User: How can an antibody grip a surface where acidic side chains crowd around exposed strands, with only scattered nonpolar patches between them? My target is the molybdopterin synthase sulfur carrier subunit from Simkania.

Target sequence: MIKQIHIIYYALLRQERGVPEETVEFEKNTVRELFNMLKALHSFRLSESQIKVAVNSKVATWDTLLSEGDSVIFIPPVAGG

Starting antibody Fv: VH: QVQLQQSGPELVRPGASVKMSCKASGYTFTTYQIHWVKQRPGQALEWIGMIIFYLDKTTLNQKFRGKATLNVDKSSNTAYMQLSSLTSEDSAVYYCARLEIRRSYWGQGTTLTVSS VL: DIQMTQSPASLSASVGETVTITCRASENIGNLLTWYQQKQGKSPQLLVYNANKLAEGVPSRFSGSGSGTQFSLKINSLQPEDFGGYFCQHRHNGLRTFGGGTKLEVK

In silico complex, binder last:
């Protein structure tokens, strides 16, 4: 199932991606799978263990299932980098 | 700035094929998608399909299976659509577009006229 | 297959009037409805996403409403530049479906 996901990047991820937000076509299911796709596409250096995630403005887990139109926020550490 | 520049007008005979192009600039082409949309004069928009560069995936409206073939050339940041077995029903303006949740970017359209 | 039925097919109005265009989905689509504007001889432009959210740069005289199966686009105090075509669109499983369109013409 191909769905559109809205993505918001902060801190180092925003810098590495080069845009603060985007829409992607995504055919898998979990936040983890989404991040792994983006990490491969953009060569993100952070791992999931260093990042917190939110879906539709609510704290989420890496196993959260995504639906069409969901908004996902990746929140890396604020200090250091 | 995001720009989609389409190839020029085409005048072709019935039964032929045509290939039209959509060149992207102002963004990293490889992380997005391109849609194709048909519009006959005075008529509604009709979605043909999309090609998702980073998934190596094409999705077509069933109505256009066997009619439209979508391809991309990564090195030139250009998407292509080929239409085969042309009839007068294929005479239309064809748009390429990047369709997102909150915004869209459209080419200027390519006019195809199928005439004997 | 989800079908999008748009009405009216055409509409005549004067500058300064308020008009409403409707779009009906054959099934519950939640808020997954987009409105496009297409001026004569131009490419479409996105007006409203997620049923009721204005795209960047769209004047506040435009508003979208509805959820489920019934949706409306309202244009308050029509301006000369508002005449043209309006299309709703739904997306599902990577597929896109446009409504039949509404032609908004000057009276």
């Amino acid at each position: 199932m191909i769905k559109q996901i809205h993505i918001i990047y902060y801190a180092l991820l925003r810098q590495e991606r080069g845009v603060p937000e985007e829409t992607v076509e995504f055919e898998k299911n979990t936040v983890r799978e989404l991040f792994n796709m983006l990490k491969a596409l953009h060569s993100f250096r952070l791992s999931e263990s260093q990042i917190k995630v939110a879906v539709n403005s609510k704290v989420a887990t890496w196993d959260t299932l995504l639906s069409e139109g969901d908004s996902v926020i990746f929140i890396p550490p604020v200090a250091g980098g | 700035q995001v720009q989609l520049q389409q190839s020029g007008p085409e005048l072709v005979r019935p039964g032929a094929s045509v290939k039209m192009s959509c060149k992207a600039s102002g963004y990293t082409f490889t992380t997005y998608q391109i849609h194709w949309v048909k519009q006959r004069p005075g008529q509604a928009l009709e979605w043909i399909g999309m090609i998702i560069f980073y998934l190596d995936k094409t999705t077509l409206n069933q109505k256009f299976r066997g009619k439209a073939t979508l391809n991309v050339d990564k090195s030139s940041n250009t998407a292509y659509m080929q239409l085969s077995s042309l009839t007068s029903e294929d005479s239309a303006v064809y748009y390429c577009a990047r369709l997102e949740i909150r915004r869209s970017y459209w080419g200027q359209g390519t006019t195809l006229t199928v005439s004997s | 297959d989800i079908q999008m039925t748009q009405s009216p097919a055409s509409l005549s109005a004067s500058v300064g009037e308020t008009v409403t265009i409707t779009c009906r989905a054959s099934e519950n689509i939640g808020n997954l409805l987009t409105w496009y504007q297409q001026k004569q001889g131009k490419s479409p432009q996105l007006l409203v996403y997620n049923a009721n959210k204005l795209a960047e740069g769209v004047p506040s005289r435009f508003s979208g409403s509805g959820s489920g199966t019934q949706f409306s686009l309202k244009i308050n105090s029509l301006q000369p530049e508002d005449f043209g075509g309006y299309f709703c669109q739904h997306r599902h499983n990577g597929l896109r479906t446009f409504g039949g369109g509404t032609k908004l013409e000057v009276k």

Advisor: It has to replace the water around the polar groups it covers with suitable partners, while fitting the nonpolar patches. All structures and binding outcomes here are computed, and none has been measured. Numbering runs sequentially along each chain. Antibody residues carry a VH or VL label, and unlabelled residues are the target's.

User: What happens with VH tyrosine 54 to tryptophan and VH isoleucine 101 to glutamine?

Advisor: This mutant is predicted to destabilize the complex greatly. Tryptophan still lies against Met37 and Leu41 but lacks tyrosine's hydrogen bond to the Glu25 backbone. In CDR-H3, glutamine trades isoleucine's packing against Gln4, His6 and Thr23 for hydrogen bonds to Gln4 and Gly69, perhaps a poor exchange for nonpolar contact. The starting antibody remains the working design.

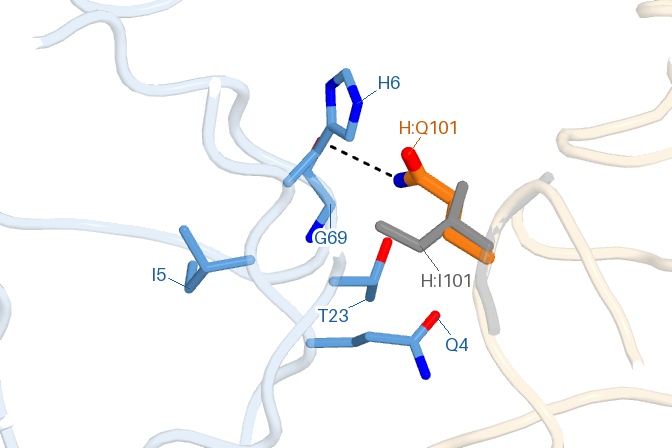
VH isoleucine 101 to glutamine, with the old side chain gray, the new one orange, and target residues including Gln4, His6, Thr23 and Gly69 blue. Throughout, dashed lines are the polar contacts of just the one model drawn; only those that persist from model to model count as bonds in the text.

User: And VH threonine 31 to alanine with VH arginine 102 to phenylalanine?

Advisor: The predicted effect is positive, and both swaps enter the working design. Alanine gives up a hydrogen bond to Arg17. Phenylalanine loses arginine's Glu21 salt bridge and His6 hydrogen bond, but spreads across His6, Glu21 and Glu22. Nearby, VH Tyr32 gains a hydrogen bond to Glu22, and VH Gln33 one to Glu25. A broad ring may suit this patch better than a charge, though neither swap is tested alone.

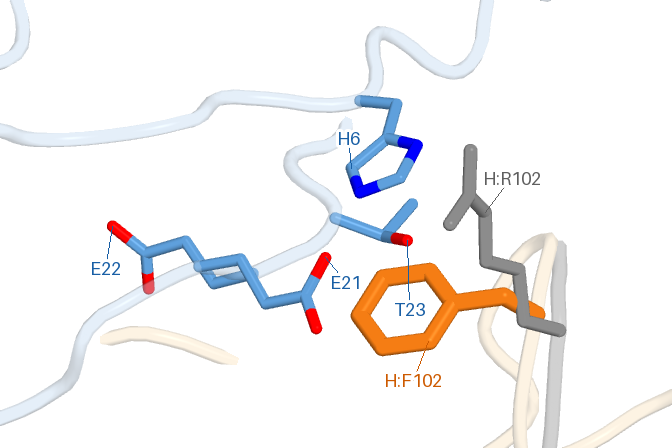
VH arginine 102 to phenylalanine, beside His6, Glu21 and Glu22.

User: What about VH tyrosine 32 to phenylalanine and VH phenylalanine 102 to leucine?

Advisor: That pair is expected to hurt. Removing the hydroxyl of VH Tyr32 removes its hydrogen bonds to Arg17 and Glu22. Leucine reaches His6 but no longer covers Glu21 or Glu22, suggesting that nonpolar character alone cannot replace the ring.

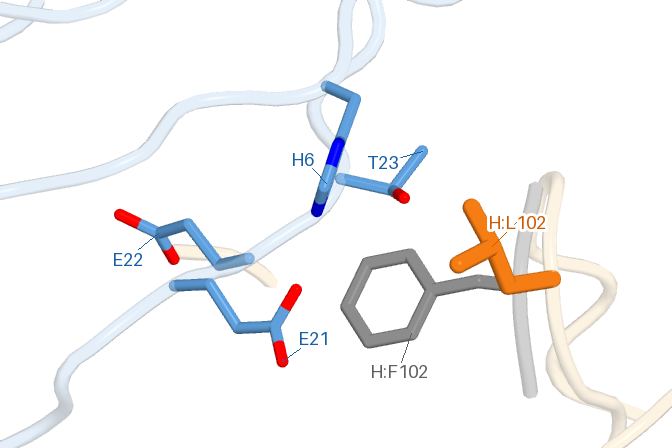
VH phenylalanine 102 to leucine, with His6, Glu21 and Glu22.

User: How does VH isoleucine 101 to tryptophan fare with VL arginine 91 to lysine?

Advisor: The predicted effect is negative. Tryptophan keeps the backbone hydrogen bond to Thr23 but, despite its size, loses contact with Gln4 and Ile5. Lysine still bonds to Gln4 yet lacks arginine's salt bridge with Glu68. Preserving a charge does not guarantee preserving its geometry.

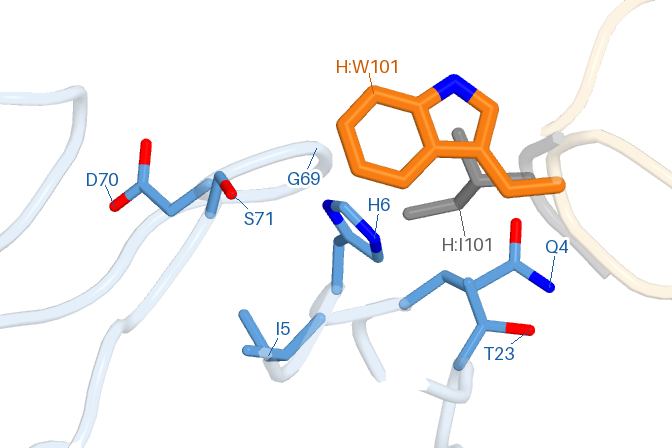
VH isoleucine 101 to tryptophan, among Gln4, Ile5, His6, Thr23 and Gly69.

User: What of VH tyrosine 54 to phenylalanine and VL asparagine 93 to aspartate?

Advisor: Together they are predicted to destabilize the complex. Phenylalanine preserves the ring's packing but has no hydroxyl for the Glu25 backbone. Aspartate stays against Met1 and bonds to the Ile2 backbone, while VL Arg96 loses its salt bridge with Glu25. The weakened hold on Glu25 is a plausible cause.

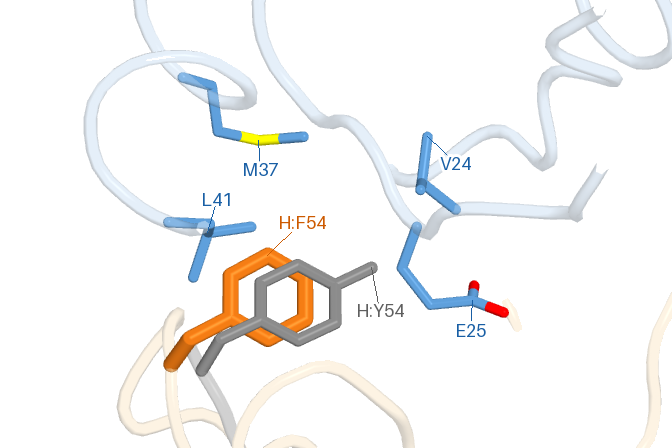
VH tyrosine 54 to phenylalanine, near Glu25, Met37 and Leu41.

User: Suppose the swaps are VH tyrosine 54 to lysine and VH phenylalanine 102 to threonine?

Advisor: They are expected to hurt badly. Lysine only grazes Met37 and Leu41 and makes no bond to Glu25, while threonine finds no lasting contact. VH Glu100 also loses its hydrogen bonds to Thr23. Both aromatic footholds disappear with little to replace them.

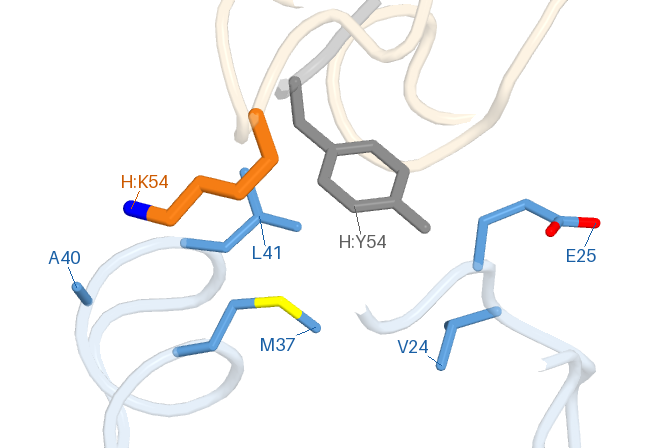
VH tyrosine 54 to lysine, with Glu25, Met37 and Leu41.

User: And VH tyrosine 54 to glutamate with VH phenylalanine 102 to leucine?

Advisor: This mutant is predicted to destabilize the complex. Glutamate touches Val24, Met37 and Leu41 but brings its negative charge close to Glu22, which is probably unfavorable. Leucine has no steady partner. The antibody also shifts its pose, gaining contacts with Val19 and Thr23 while VH Tyr32 loses its hydrogen bonds, so the cause may extend beyond the swapped positions.

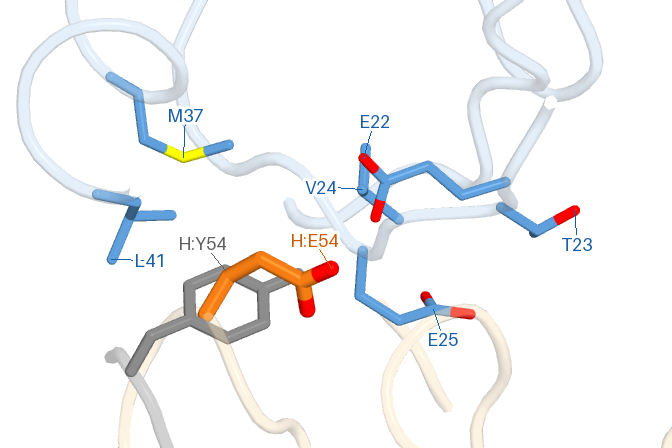
VH tyrosine 54 to glutamate, near Glu22, Val24, Met37 and Leu41.

User: What follows from VH tyrosine 54 to tryptophan plus VH arginine 103 to glutamate?

Advisor: The predicted effect is strongly negative. Here tryptophan keeps the Glu25 backbone bond and adds contact with Val24, and the arginine was only brushing Glu21 and Glu22, so the direct contacts explain little. The new glutamate makes no steady contact, but its charge may be unwelcome near that acidic stretch. VH Tyr32 also loses its bond to Glu22.

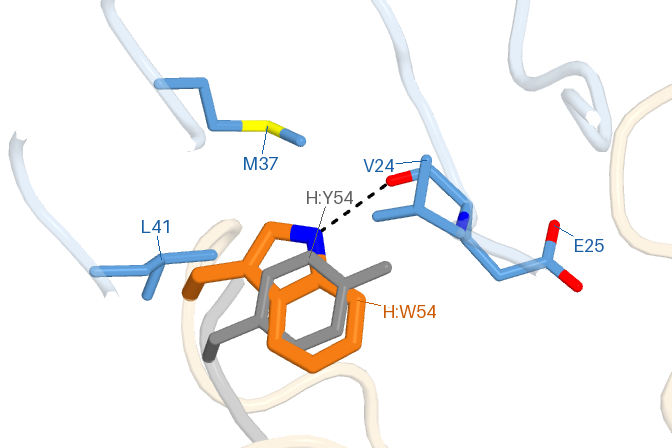
VH tyrosine 54 to tryptophan, beside Val24, Glu25, Met37 and Leu41.

User: How about VH tyrosine 54 to leucine and VL asparagine 93 to tyrosine?

Advisor: These are expected to hurt a great deal. Leucine retains Met37 and Leu41 but lets go of Glu25, and the VL Arg96 salt bridge to that residue goes too. The new tyrosine reaches beyond Met1 to Lys3 and Glu68, apparently without making up the loss.

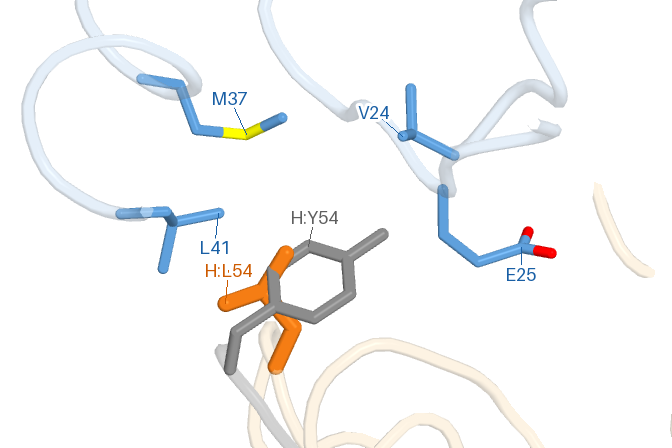
VH tyrosine 54 to leucine, with Glu25, Met37 and Leu41.

User: What do VH tyrosine 32 to histidine and VL asparagine 93 to isoleucine do?

Advisor: They are predicted to destabilize the complex severely. The shorter histidine only skims Arg17 and Glu22, where tyrosine made hydrogen bonds, and VH Glu100 loses its bonds to Thr23. Isoleucine adds contact with Ile2 and Glu68, but that packing seems not to offset the lost polar interactions.

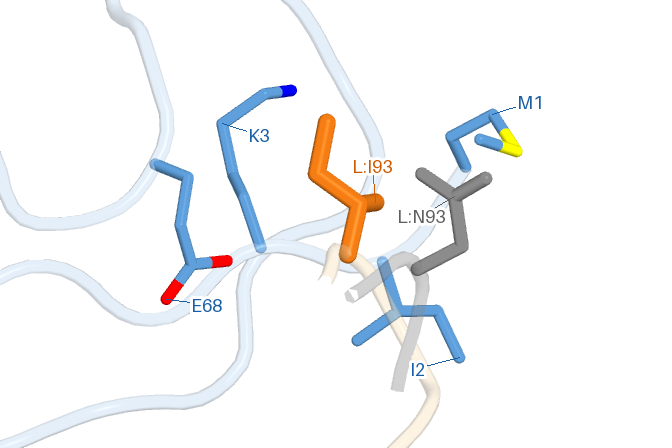
VL asparagine 93 to isoleucine, near Met1, Ile2 and Glu68.

User: And VH tyrosine 32 to tryptophan with VH isoleucine 101 to valine?

Advisor: A large negative effect is predicted. Tryptophan engages neither Arg17 nor Glu22. Valine, one carbon smaller than isoleucine, holds on to Gln4 and Thr23 but falls short of Ile5, His6 and Gly69, so it probably underfills this spot.

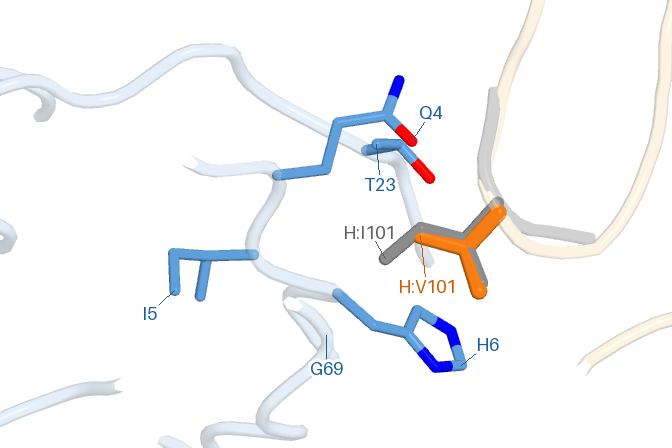
VH isoleucine 101 to valine, among Gln4, Ile5, His6, Thr23 and Gly69.

User: What about VH isoleucine 52 to leucine and VH leucine 99 to tyrosine?

Advisor: This mutant is expected to hurt considerably. The swapped residues' own contacts do not explain it: leucine still meets Ile2 and Glu25, and tyrosine keeps the backbone bond to Gln4. However, VH Tyr54 and VH Leu55 lose packing against Glu25, and VH Ile101 against Ile5, which hints that neighboring residues are displaced.

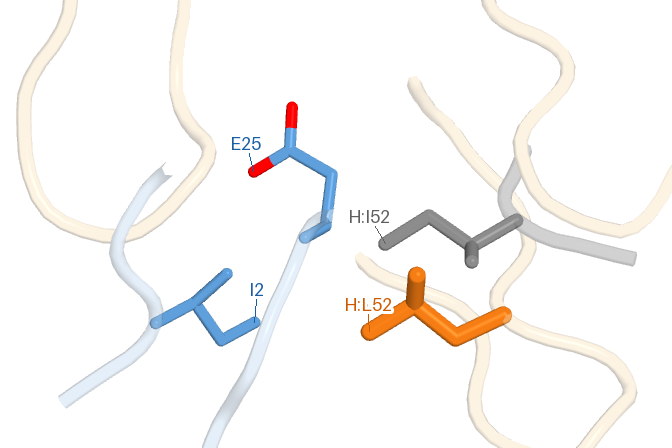
VH isoleucine 52 to leucine, beside Ile2 and Glu25.

User: How do VH threonine 28 to glutamate and VH glutamine 33 to threonine fare?

Advisor: They are predicted to stabilize the complex, and both join the working design. VH position 28, previously without a steady partner, now forms a salt bridge with Arg17 on a target helix. The shorter VH Thr33 gives up the hydrogen bond to Glu25, while VH Tyr32 releases Arg17 and VH Tyr54 releases Met37. The new charge pair plausibly outweighs these losses, though the swaps are not separated.

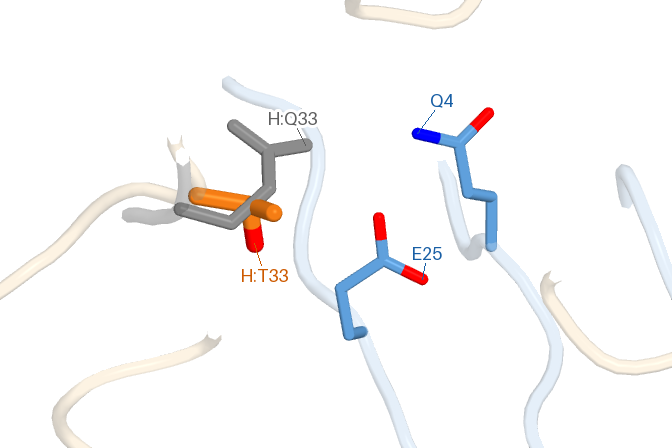
VH glutamine 33 to threonine, with Gln4 and Glu25.

User: What happens with VH threonine 33 to asparagine and VH tyrosine 54 to isoleucine?

Advisor: The predicted effect is sharply negative. Asparagine restores a hydrogen bond to Glu25, but isoleucine, resting on Val24, Met37 and Leu41, cannot make tyrosine's bond to the Glu25 backbone. VL Gly94 also loses its backbone pairing with Ile2. These backbone interactions may matter more than the restored bond.

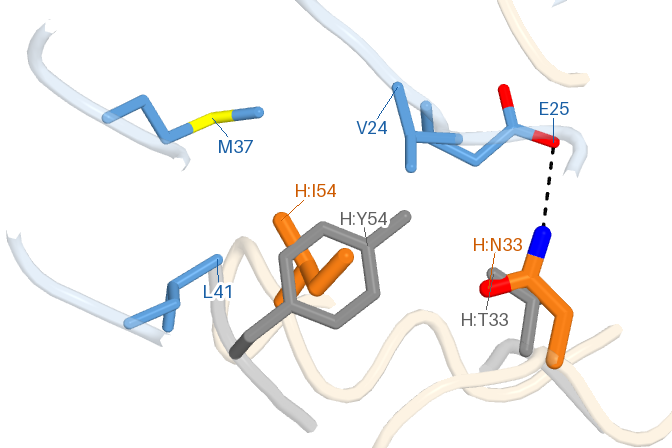
VH tyrosine 54 to isoleucine and VH threonine 33 to asparagine, near Val24, Glu25, Met37 and Leu41.

User: And VH aspartate 56 to glycine with VL leucine 32 to valine?

Advisor: This pair is expected to help, and the working design takes both. The contacts offer no clear reason. VH position 56 has no steady target contact before or after, and valine touches Glu68 as leucine did. Elsewhere, VL His92 gains contact with Met1 and VL Arg96 loses a bond to Gln4. Removing a negative charge near an acidic target, or easing the CDR-H2 turn, might contribute.

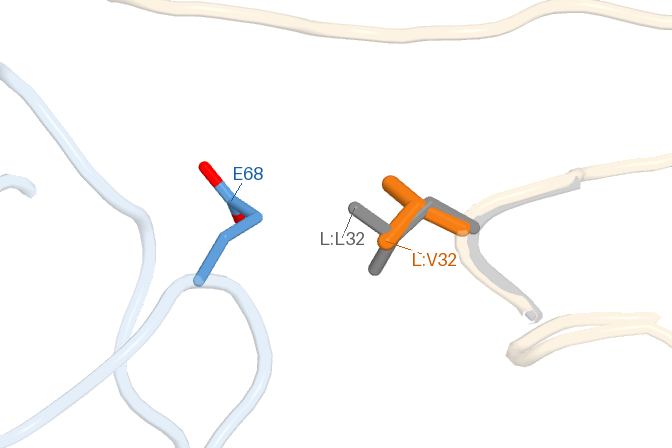
VL leucine 32 to valine, beside Glu68.

User: What of VH isoleucine 101 to leucine and VL glycine 94 to aspartate?

Advisor: They are predicted to destabilize the complex markedly. Leucine matches isoleucine in size but branches differently, and it keeps only Thr23, losing Gln4, Ile5, His6 and Gly69. Aspartate touches Ile2 without glycine's backbone hydrogen bond, perhaps because that bond needs a conformation glycine adopts more easily.

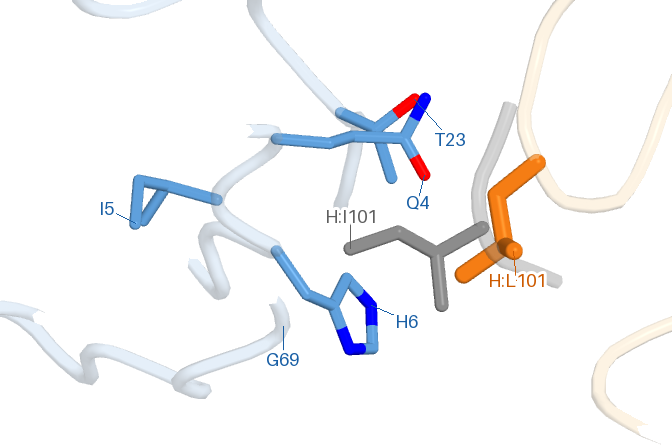
VH isoleucine 101 to leucine, among Gln4, Ile5, His6, Thr23 and Gly69.

User: How about VH glutamate 28 to threonine and VH phenylalanine 102 to proline?

Advisor: The swaps are expected to hurt. Returning to threonine removes the Arg17 salt bridge. Proline touches only Glu21, leaving His6 and Glu22, and VH Tyr32 loses its hold on Glu22 as well. Either swap could be responsible, and the working design stays unchanged.

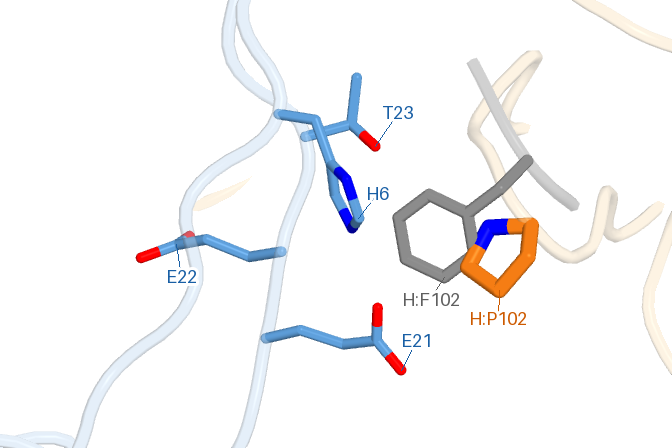
VH phenylalanine 102 to proline, with His6, Glu21 and Glu22.

User: Which design comes out best overall?

Advisor: It combines VH threonine 28 to glutamate, threonine 31 to alanine, glutamine 33 to threonine, aspartate 56 to glycine and arginine 102 to phenylalanine with VL leucine 32 to valine. Its complex is predicted to be far more stable than the starting one, and its interface is modelled with confidence.

Its sequence is: VH: QVQLQQSGPELVRPGASVKMSCKASGYEFTAYTIHWVKQRPGQALEWIGMIIFYLGKTTLNQKFRGKATLNVDKSSNTAYMQLSSLTSEDSAVYYCARLEIFRSYWGQGTTLTVSS VL: DIQMTQSPASLSASVGETVTITCRASENIGNVLTWYQQKQGKSPQLLVYNANKLAEGVPSRFSGSGSGTQFSLKINSLQPEDFGGYFCQHRHNGLRTFGGGTKLEVK

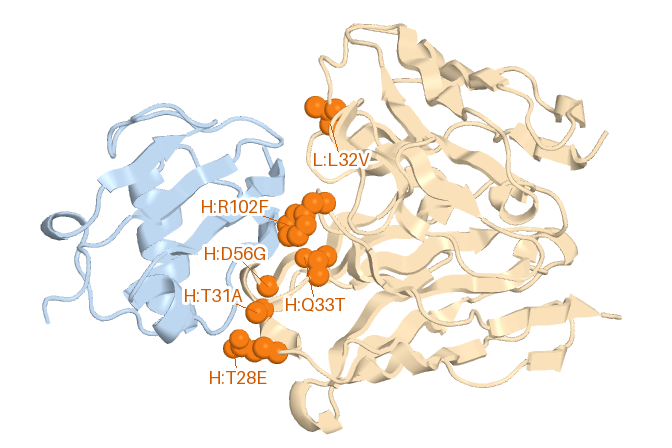
The whole final complex, with the target pale blue, the antibody pale orange, and side chains that differ from the start as orange spheres.

User: So what does this target want from a binder?

Advisor: The predictions favor hydrogen bonds to the target's backbone, surrounded by closely fitted side chains. Because the swaps come in pairs, each position's preference is an inference. The best supported are VH Tyr54, whose ring and hydroxyl engage Leu41 and the Glu25 backbone, and VH Ile101, whose shape fits among Gln4, Ile5, His6 and Thr23. They also favor a flat ring at VH 102 over His6, Glu21 and Glu22, tyrosine at VH 32 for Glu22, and glycine at VL 94 for backbone pairing with Ile2.

Charges look most useful with a definite partner: VH Glu28 with Arg17, VH Lys57 with Glu27, VL Arg91 with Glu68, and VL Arg96 with Glu25. The predictions argue against adding acidic groups near Glu21 and Glu22, against tryptophan at VH 32, 54 or 101, and against assuming that a similar side chain will do, since mutants that drop a tyrosine hydroxyl or move an isoleucine branch also fare worse.